Scientist: What is the target?

Colleague: Bacterial uS9, a protein of the small ribosomal subunit. The site spans a sheet surface and neighbouring helices and loops, and is rich in arginine and lysine. Everything said here about structures and binding outcomes is computed, not measured.

Scientist: The target sequence is: MAAKETTYVEGIGRRKTASARVRLTPAKETIITVNDKPMTEYFRNLGDQKVLTAVLDTADAGIEHYTITVHVKGSGIAAQADAIRLGIARALVKEKATRRGVLKAAGYLERDQRSVERKKPGLRKARKRPAWSKR

The starting design, a 70-residue minibinder, is: QDEGLSEEEKRENIVEQYYYLLRLLRDDEDSDEGERLIDAAMERINATLKRYGIVGSDEEFDEADRRLDQ

Structure prediction before any mutation:
């Protein structure tokens, strides 16, 4: 029970009109609660659940676990999931700044995930031959 | 002079700080400067909550969000 909730890292994300406030606390296993409900009850679609966990997997250079609590409002379920993803990413970077590079490269620190999430695996190679520099 | 802030005034200050942060998130392009501003705004909100002794700020966050969507 813990009336003393003293140590958490907060991140806030927004997608369209959906706004999410995310709080991370170190824990022995990762538990995600959204609006006082387990994530799997709040987001019934497995795809939406994966939106939230993908950012943790990307930052999983460490084996850290967290109790993650989310307060989210606005828009529809998909936008809410995107907002939460951004909030989690921001909180993870605040906890350990070295995560910024990998999370930014994956696009989790951008407000418009569509431009990154929809890109194919060959994105980095799409612009490499600078015709401009051969001479 | 404002010697002590009423509870309502304290809550309004929190709403305004959340509003500023949410506006940065809506309007900010992906940039290092934007990230620094967002980090500073979050730290300011946390410091203000501690100074006011406020634990729950869900209503203030929701009000700021409503104002942003107007």
């Amino acid at each position: 029970m813990a009336a003393k909730e003293t140590t958490y890292v907060e991140g806030i994300g927004r997608r369209k009109t959906a706004s999410a406030r995310v709080r991370l606390t170190p824990a022995k296993e990762t538990i995600i609660t959204v609006n006082d409900k387990p994530m799997t009850e709040y987001f019934r679609n497995l795809g939406d659940q994966k939106v939230l966990t993908a950012v943790l997997d990307t930052a999983d250079a460490g084996i850290e676990h967290y109790t993650i609590t989310v307060h989210v409002k606005g828009s529809g379920i998909a936008a809410q999931a995107d907002a939460i993803r951004l909030g989690i990413a921001r909180a993870l970077v605040k906890e350990k700044a070295t995560r910024r590079g990998v999370l930014k490269a994956a696009g989790y620190l951008e407000r418009d995930q569509r431009s990154v999430e929809r890109k194919k695996p060959g994105l980095r190679k799409a612009r490499k031959r600078p015709a401009w520099s051969k001479r | 002079q404002d010697e002590g802030l009423s509870e309502e005034e304290k809550r309004e200050n929190i709403v305004e700080q959340y509003y500023y942060l949410l506006r940065l998130l809506r309007d900010d392009e992906d940039s290092d400067e934007g990230e620094r501003l967002i980090d500073a705004a979050m730290e300011r909100i946390n410091a203000t909550l501690k100074r006011y002794g406020i634990v729950g700020s869900d209503e203030e966050f929701d009000e700021a969000d409503r104002r942003l969507d107007q």

The first mutant has Leu21Ala and Asp69Glu. What do the original residues touch?

Colleague: Binder Leu21, in helix 1, rests on target Ile12, and Asp69, in helix 3, forms a salt bridge with target Arg14. The mutant is superior by the score and becomes the incumbent, the design to beat. Ala21 only grazes Ile12, while Glu69 keeps the bridge and reaches target Thr17. The longer acid may fit better, but neither change is tested alone.

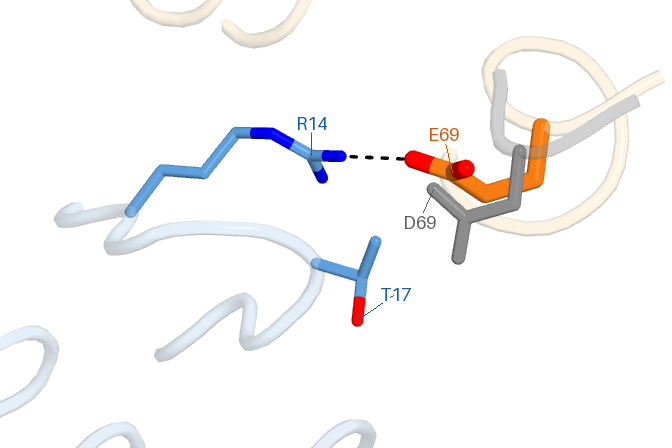
Asp69Glu near target Arg14 and Thr17, with the old side chain gray, the new one orange and target residues blue. These views use one predicted model apiece and draw its polar contacts as dashes; the text goes by what most predictions agree on, which may be fewer bonds.

Scientist: What about Tyr18Met with Gly56Asn?

Colleague: Tyr18, in helix 1, hydrogen-bonds to target Glu10 and lies against Ile12 and Arg21. Loop residue Gly56 brushes target Arg23. The predicted effect is strongly negative, and no reliable binding arrangement emerges. Methionine lacks the ring and hydroxyl, though the loop may also need glycine's flexibility.

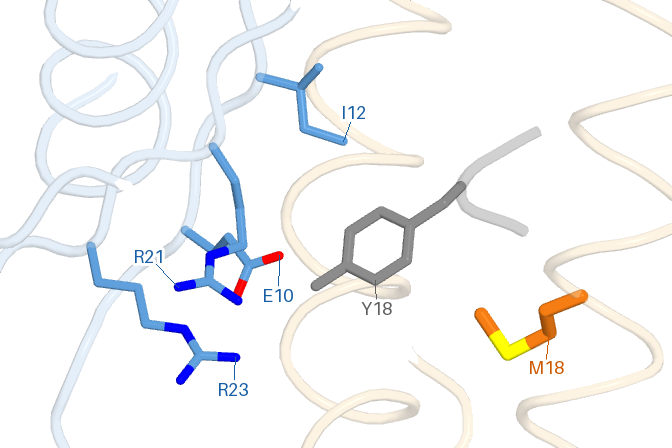
Tyr18Met overlaid on the incumbent's pose, near target Glu10, Ile12, Arg21 and Arg23.

Scientist: And Asp28Trp with Met42Lys?

Colleague: Loop residue Asp28 pairs with target Arg111, and Met42, in helix 2, covers target Gly11 and Ile12. This mutant is far inferior by the score, and its placement is uncertain. Losing the salt bridge could matter, as could putting a positive charge on a nonpolar patch.

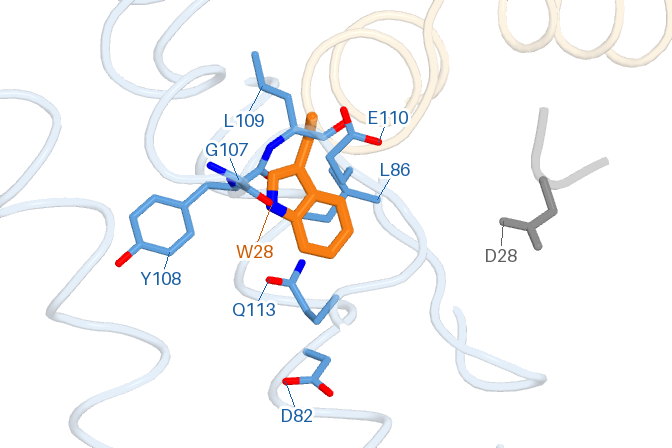
Asp28Trp overlaid on the incumbent's pose, near target Tyr108, Leu109 and Glu110.

Scientist: What does Ser57Pro do alone?

Colleague: Ser57, in the loop before helix 3, hydrogen-bonds to target Arg21 and Arg23. The predicted effect is large and negative, leaving no dependable model of the complex. Proline removes the hydroxyl and restricts the backbone, and either could disturb the loop's fit against those arginines.

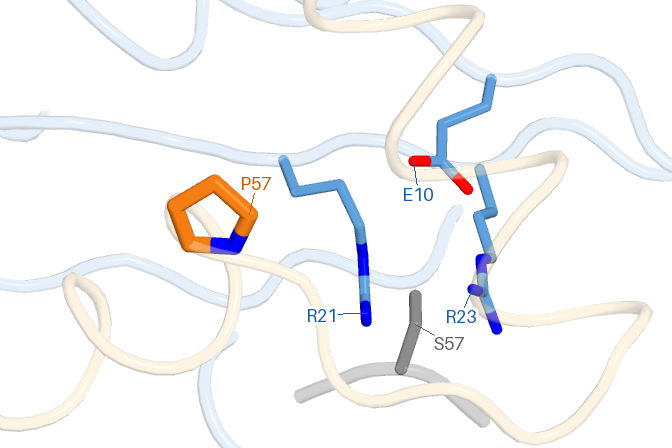
Ser57Pro overlaid on the incumbent's pose, near target Glu10, Arg21 and Arg23.

Scientist: How about Tyr18Phe with Arg26Phe?

Colleague: Tyr18 donates its hydrogen bond to target Glu10, while Arg26, also in helix 1, just reaches target Arg14. By the score the pair is much inferior, with no settled pose. Phenylalanine keeps the ring at 18, so the missing hydroxyl is a suspect, but so is the new ring at 26.

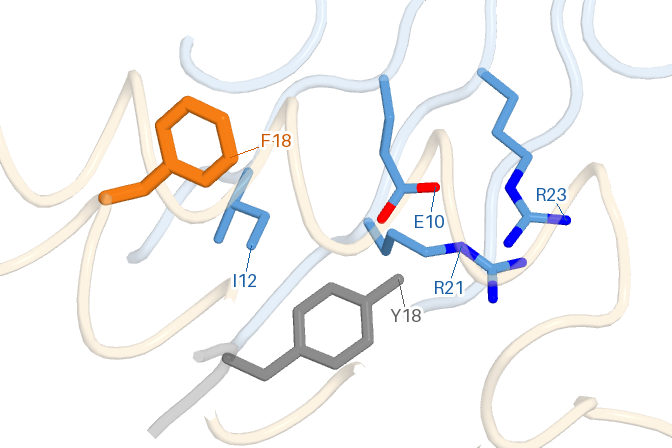
Tyr18Phe overlaid on the incumbent's pose, near target Glu10, Ile12 and Arg21.

Scientist: What happens with Glu43Leu and Asp62Lys?

Colleague: Glu43, in helix 2, pairs with target Lys94. Asp62, in helix 3, hydrogen-bonds to target His71 and pairs with Lys73. The predicted effect is negative. Leu43 still touches Lys94 without the charge pairing, and Lys62 finds no lasting partner. Binder Asp58 picks up a hydrogen bond to His71, but Glu69 loses its bridge to Arg14. Removing acids that face lysines probably costs attraction.

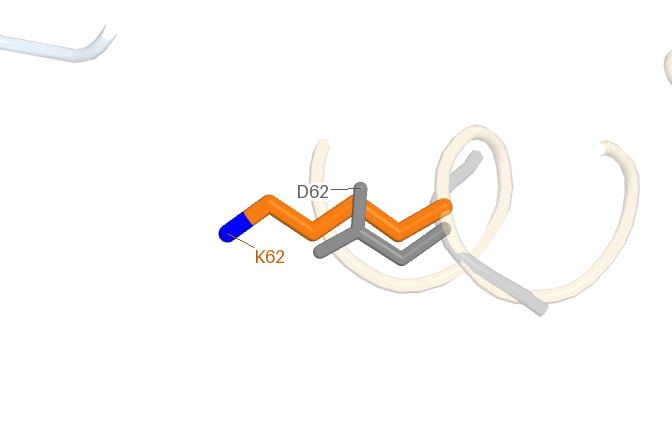
Asp62Lys, with the old binder overlaid on the new pose and no target residue close enough to draw.

Scientist: And Met42His together with Leu68Gln?

Colleague: Met42 sits over target Gly11 and Ile12, and Leu68, in helix 3, leans on target Arg14. The mutant is inferior by a wide margin in the score and cannot be placed reliably. Both changes make greasy contacts polar. As with lysine at 42, that may weaken the cover over Ile12, though the cause isn't isolated.

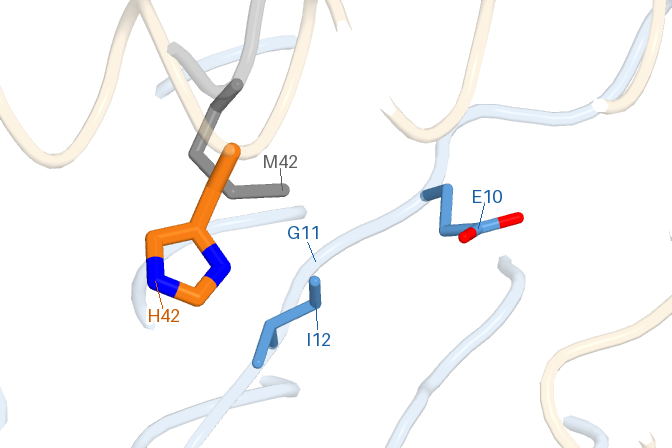
Met42His overlaid on the incumbent's pose, near target Glu10, Gly11 and Ile12.

Scientist: What about Asn13Ile?

Colleague: Asn13, in helix 1, has no persistent contact with the target. The predicted effect is positive, and this mutant is the new incumbent. Ile13 doesn't engage the target either, but binder Asn46 now meets target Lys94, and Leu49 meets target Tyr8 and Glu10. The benefit seems indirect, perhaps through how the binder's helices settle together.

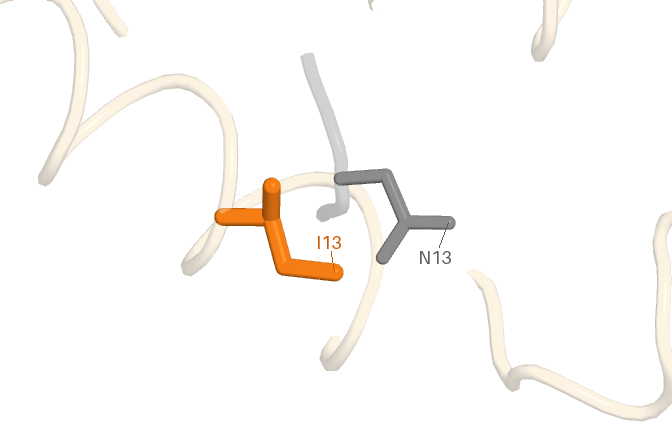
Asn13Ile, with no target residue close enough to draw.

Scientist: How do Glu35Asp and Ile45Tyr fare?

Colleague: Both sit in helix 2, where Glu35 pairs with target Arg90 and Ile45 skims target Glu10 and Ile12. The score is essentially unchanged, so the incumbent stays. Asp35 forms salt bridges with target Arg90, Arg100, Lys104 and Arg111, and Tyr45 hydrogen-bonds to Glu10. However, binder Tyr18 loses its packing against Glu10 and Ile12, so gains and losses may cancel.

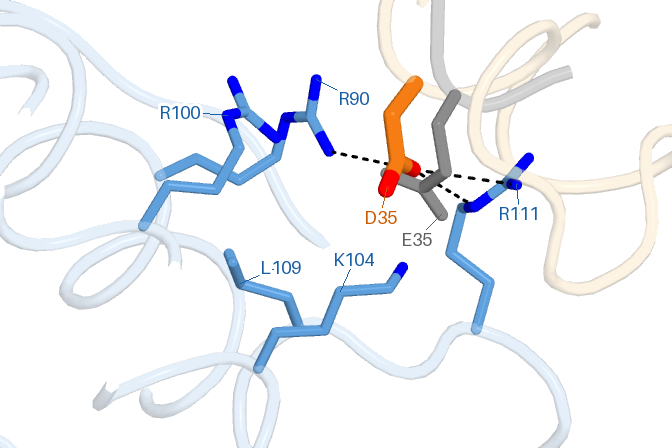
Glu35Asp near target Arg90, Arg100, Lys104 and Arg111.

Scientist: And Asp28Trp by itself?

Colleague: In this incumbent Asp28 only brushes target Arg111. The predicted effect is neutral, and the change is not kept. Trp28 makes similarly faint contact, while binder Arg26 gains a backbone hydrogen bond to Arg111. This tolerance points to Met42Lys as the trouble in the earlier pair, although Asp28 had a salt bridge to lose in that background.

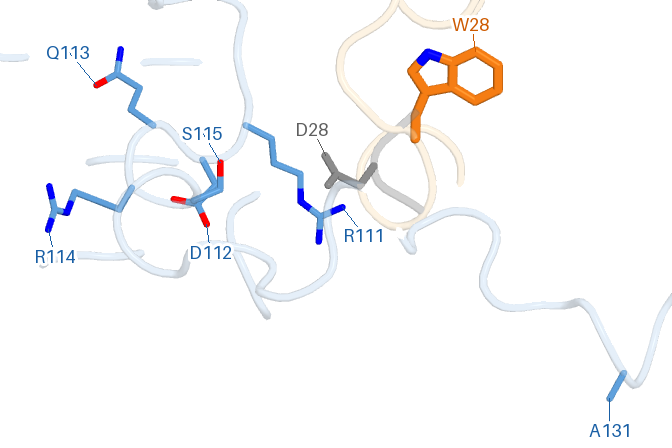
Asp28Trp near target Arg111, Asp112, Gln113 and Arg114.

Scientist: What of Gly34Trp with Phe61Tyr?

Colleague: Gly34, in helix 2, has no regular target partner. Phe61, in helix 3, lies across target Ile12, Ser19, Ala20 and Arg21. The result is far inferior by the score. Tyr61 adds hydrogen bonds to Ser19 and the Ala20 backbone, Trp34 grazes target Arg90, and binder Leu25 loses target Gly13. The contacts don't explain so large a drop, though burying a hydroxyl or accommodating tryptophan could be costly.

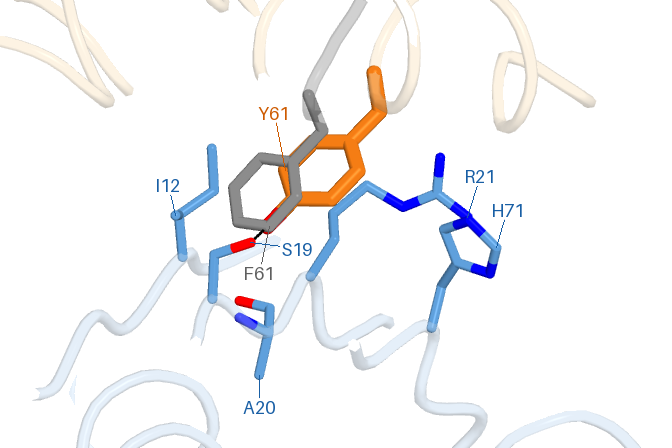
Phe61Tyr near target Ile12, Ser19, Ala20, Arg21 and His71.

Scientist: What does Arg26Tyr do?

Colleague: Arg26 has only glancing contact with target Arg14. Here the predicted effect is negative. Tyr26 lies more fully against Arg14, so the contacts don't account for the loss. It does suggest that Arg26Phe may have contributed to the earlier drop.

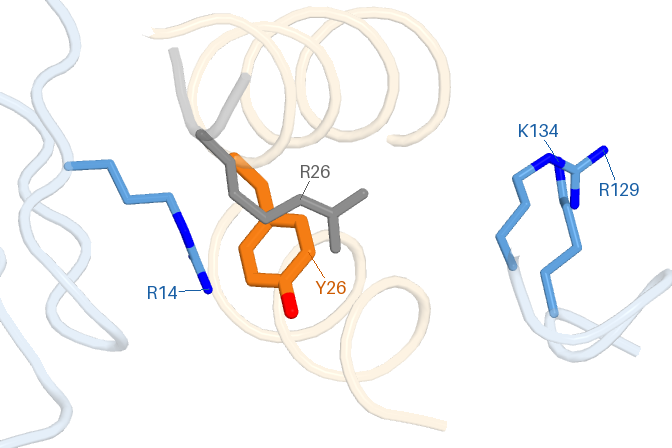
Arg26Tyr near target Arg14, Arg129 and Lys134.

Scientist: And Gly34Leu with Glu35Ser?

Colleague: Gly34 stays clear of the target, while Glu35 has its salt bridge to target Arg90. The score marks this mutant as inferior. Leu34 finds no stable partner, and Ser35 only skims Arg90 and Arg100. Since the mutant with Asp35 holds level, the lost charge is a plausible cause, but bulk at 34 could also hurt.

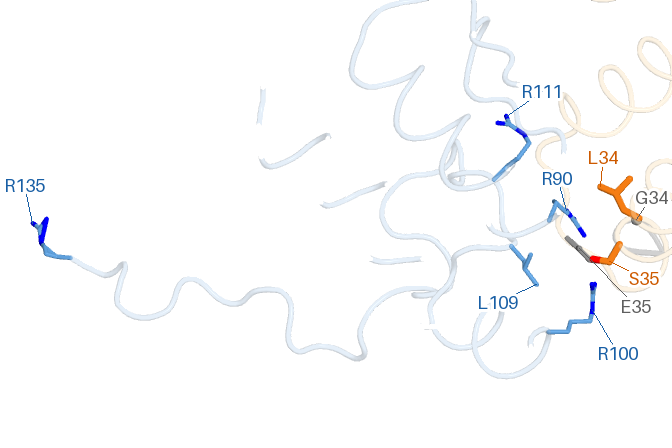
Glu35Ser and Gly34Leu near target Arg90, Arg100 and Arg111.

Scientist: How about Tyr18Pro and Phe61Leu?

Colleague: Both original rings touch target Ile12 and Arg21, and Tyr18 also bonds to Glu10. A strongly negative effect is predicted, with no trustworthy pose. Proline probably disrupts helix 1 besides removing the ring and hydroxyl, and leucine would cover less of the sheet than phenylalanine.

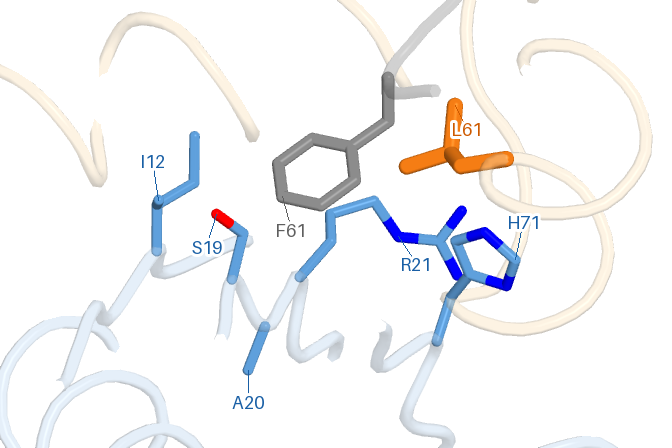
Phe61Leu overlaid on the incumbent's pose, near target Ile12, Ser19, Ala20 and Arg21.

Scientist: What happens with Leu25Met and Glu43Asp?

Colleague: Leu25, in helix 1, contacts target Ile12, Gly13, Arg14 and Arg111, and Glu43 pairs with target Lys94. This mutant is superior by the score and takes over as incumbent. Met25 trades Arg111 for Arg90, and Asp43 keeps the salt bridge. Binder Asp39 now also pairs with Lys94 and Leu22 meets Arg14, while Asn46 leaves Lys94. A flexible methionine and a shorter acid may let the helices seat better, but their contributions can't be separated.

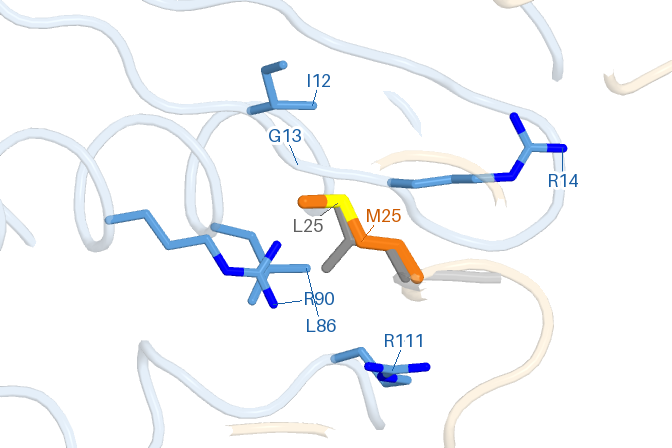
Leu25Met near target Ile12, Gly13, Arg14, Arg90 and Arg111.

Scientist: And Tyr18Phe with Glu29Ser?

Colleague: Tyr18 still bonds to target Glu10 and touches Ile12, while loop residue Glu29 merely brushes target Arg111. The predicted effect is sharply negative, and the binding arrangement is unresolved. Phe18 has now fared badly alongside different partner changes, which strengthens the inference that the hydroxyl matters.

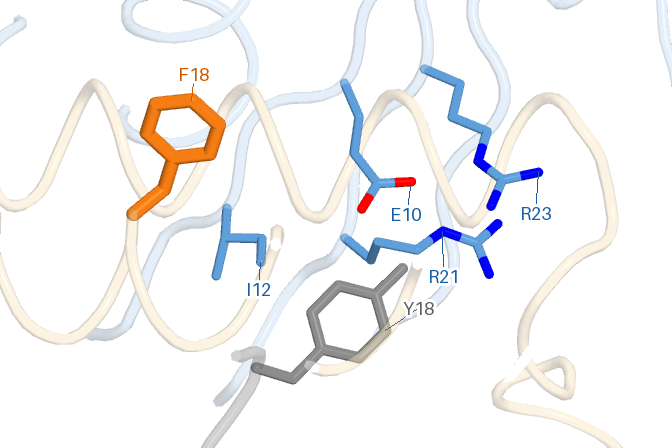
Tyr18Phe overlaid on the incumbent's pose, near target Glu10, Ile12, Arg21 and Arg23.

Scientist: What about Asn46Ile with Lys50Ile?

Colleague: Both are in helix 2. Asn46 hydrogen-bonds to the backbone of target Glu10, and Lys50 lightly touches target Thr6. By the score the mutant is greatly inferior, and no convincing pose appears. Isoleucine's side chain cannot make that hydrogen bond, which may be the main loss, though the change at 50 could contribute.

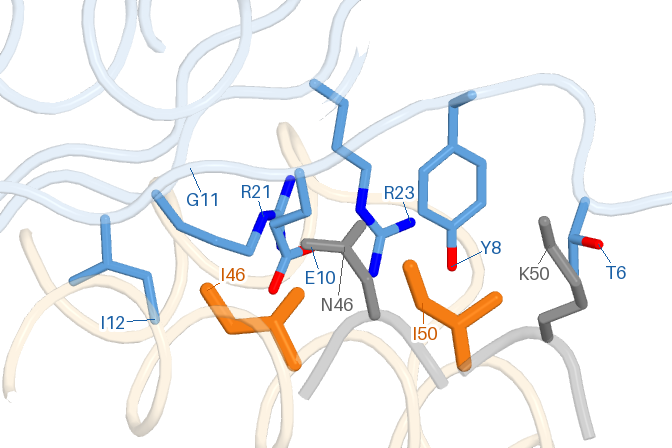
Asn46Ile and Lys50Ile overlaid on the incumbent's pose, near target Thr6, Tyr8 and Glu10.

Scientist: Which design is best overall?

Colleague: The one carrying Asn13Ile, Leu21Ala, Leu25Met, Glu43Asp and Asp69Glu. It is far superior to the start by the score, and its interface is predicted with confidence. Its sequence is: QDEGLSEEEKREIIVEQYYYALRLMRDDEDSDEGERLIDAAMDRINATLKRYGIVGSDEEFDEADRRLEQ

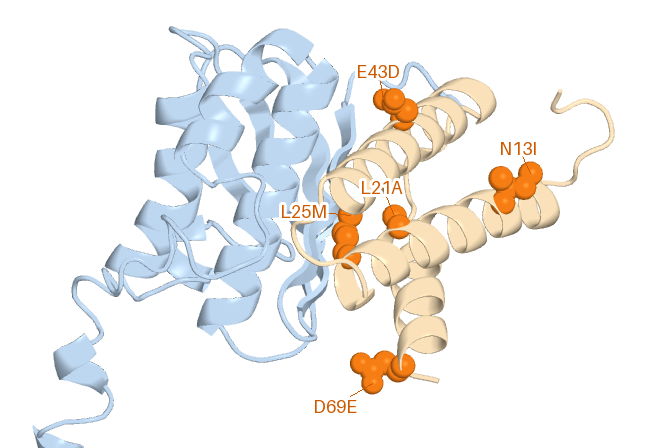
The whole final complex, with the target pale blue, the binder pale orange and side chains that differ from the start as orange spheres.

Scientist: So what does this target want from a binder?

Colleague: The predictions favor nonpolar cover over target Gly11, Ile12 and Gly13, supplied by binder Met25, Met42 and Phe61 together with the ring of Tyr18. Binder Leu22 and Leu68 flank target Arg14. Beside that cover they favor specific hydrogen bonds, from Tyr18 to target Glu10, Asn46 to the Glu10 backbone, and Ser57 to target Arg23.

Around the edge, they favor acids facing the target's positive charges. Binder Glu35 pairs with Lys104, Asp39 with Lys94 and Arg100, Asp43 with Lys94, Asp58 with Arg21, Asp62 with Lys73, and Asp65 with Arg14. Away from the interface, isoleucine is preferred to asparagine at binder position 13.

They disfavor proline at 57 and tyrosine at 26. With less certainty, because the changes come in pairs, they disfavor replacing Tyr18, Asn46 or Phe61, putting polar residues at 42, adding bulk at 34, and removing the acids at 35, 43 and 62. Extra contacts alone do not reliably improve predicted binding.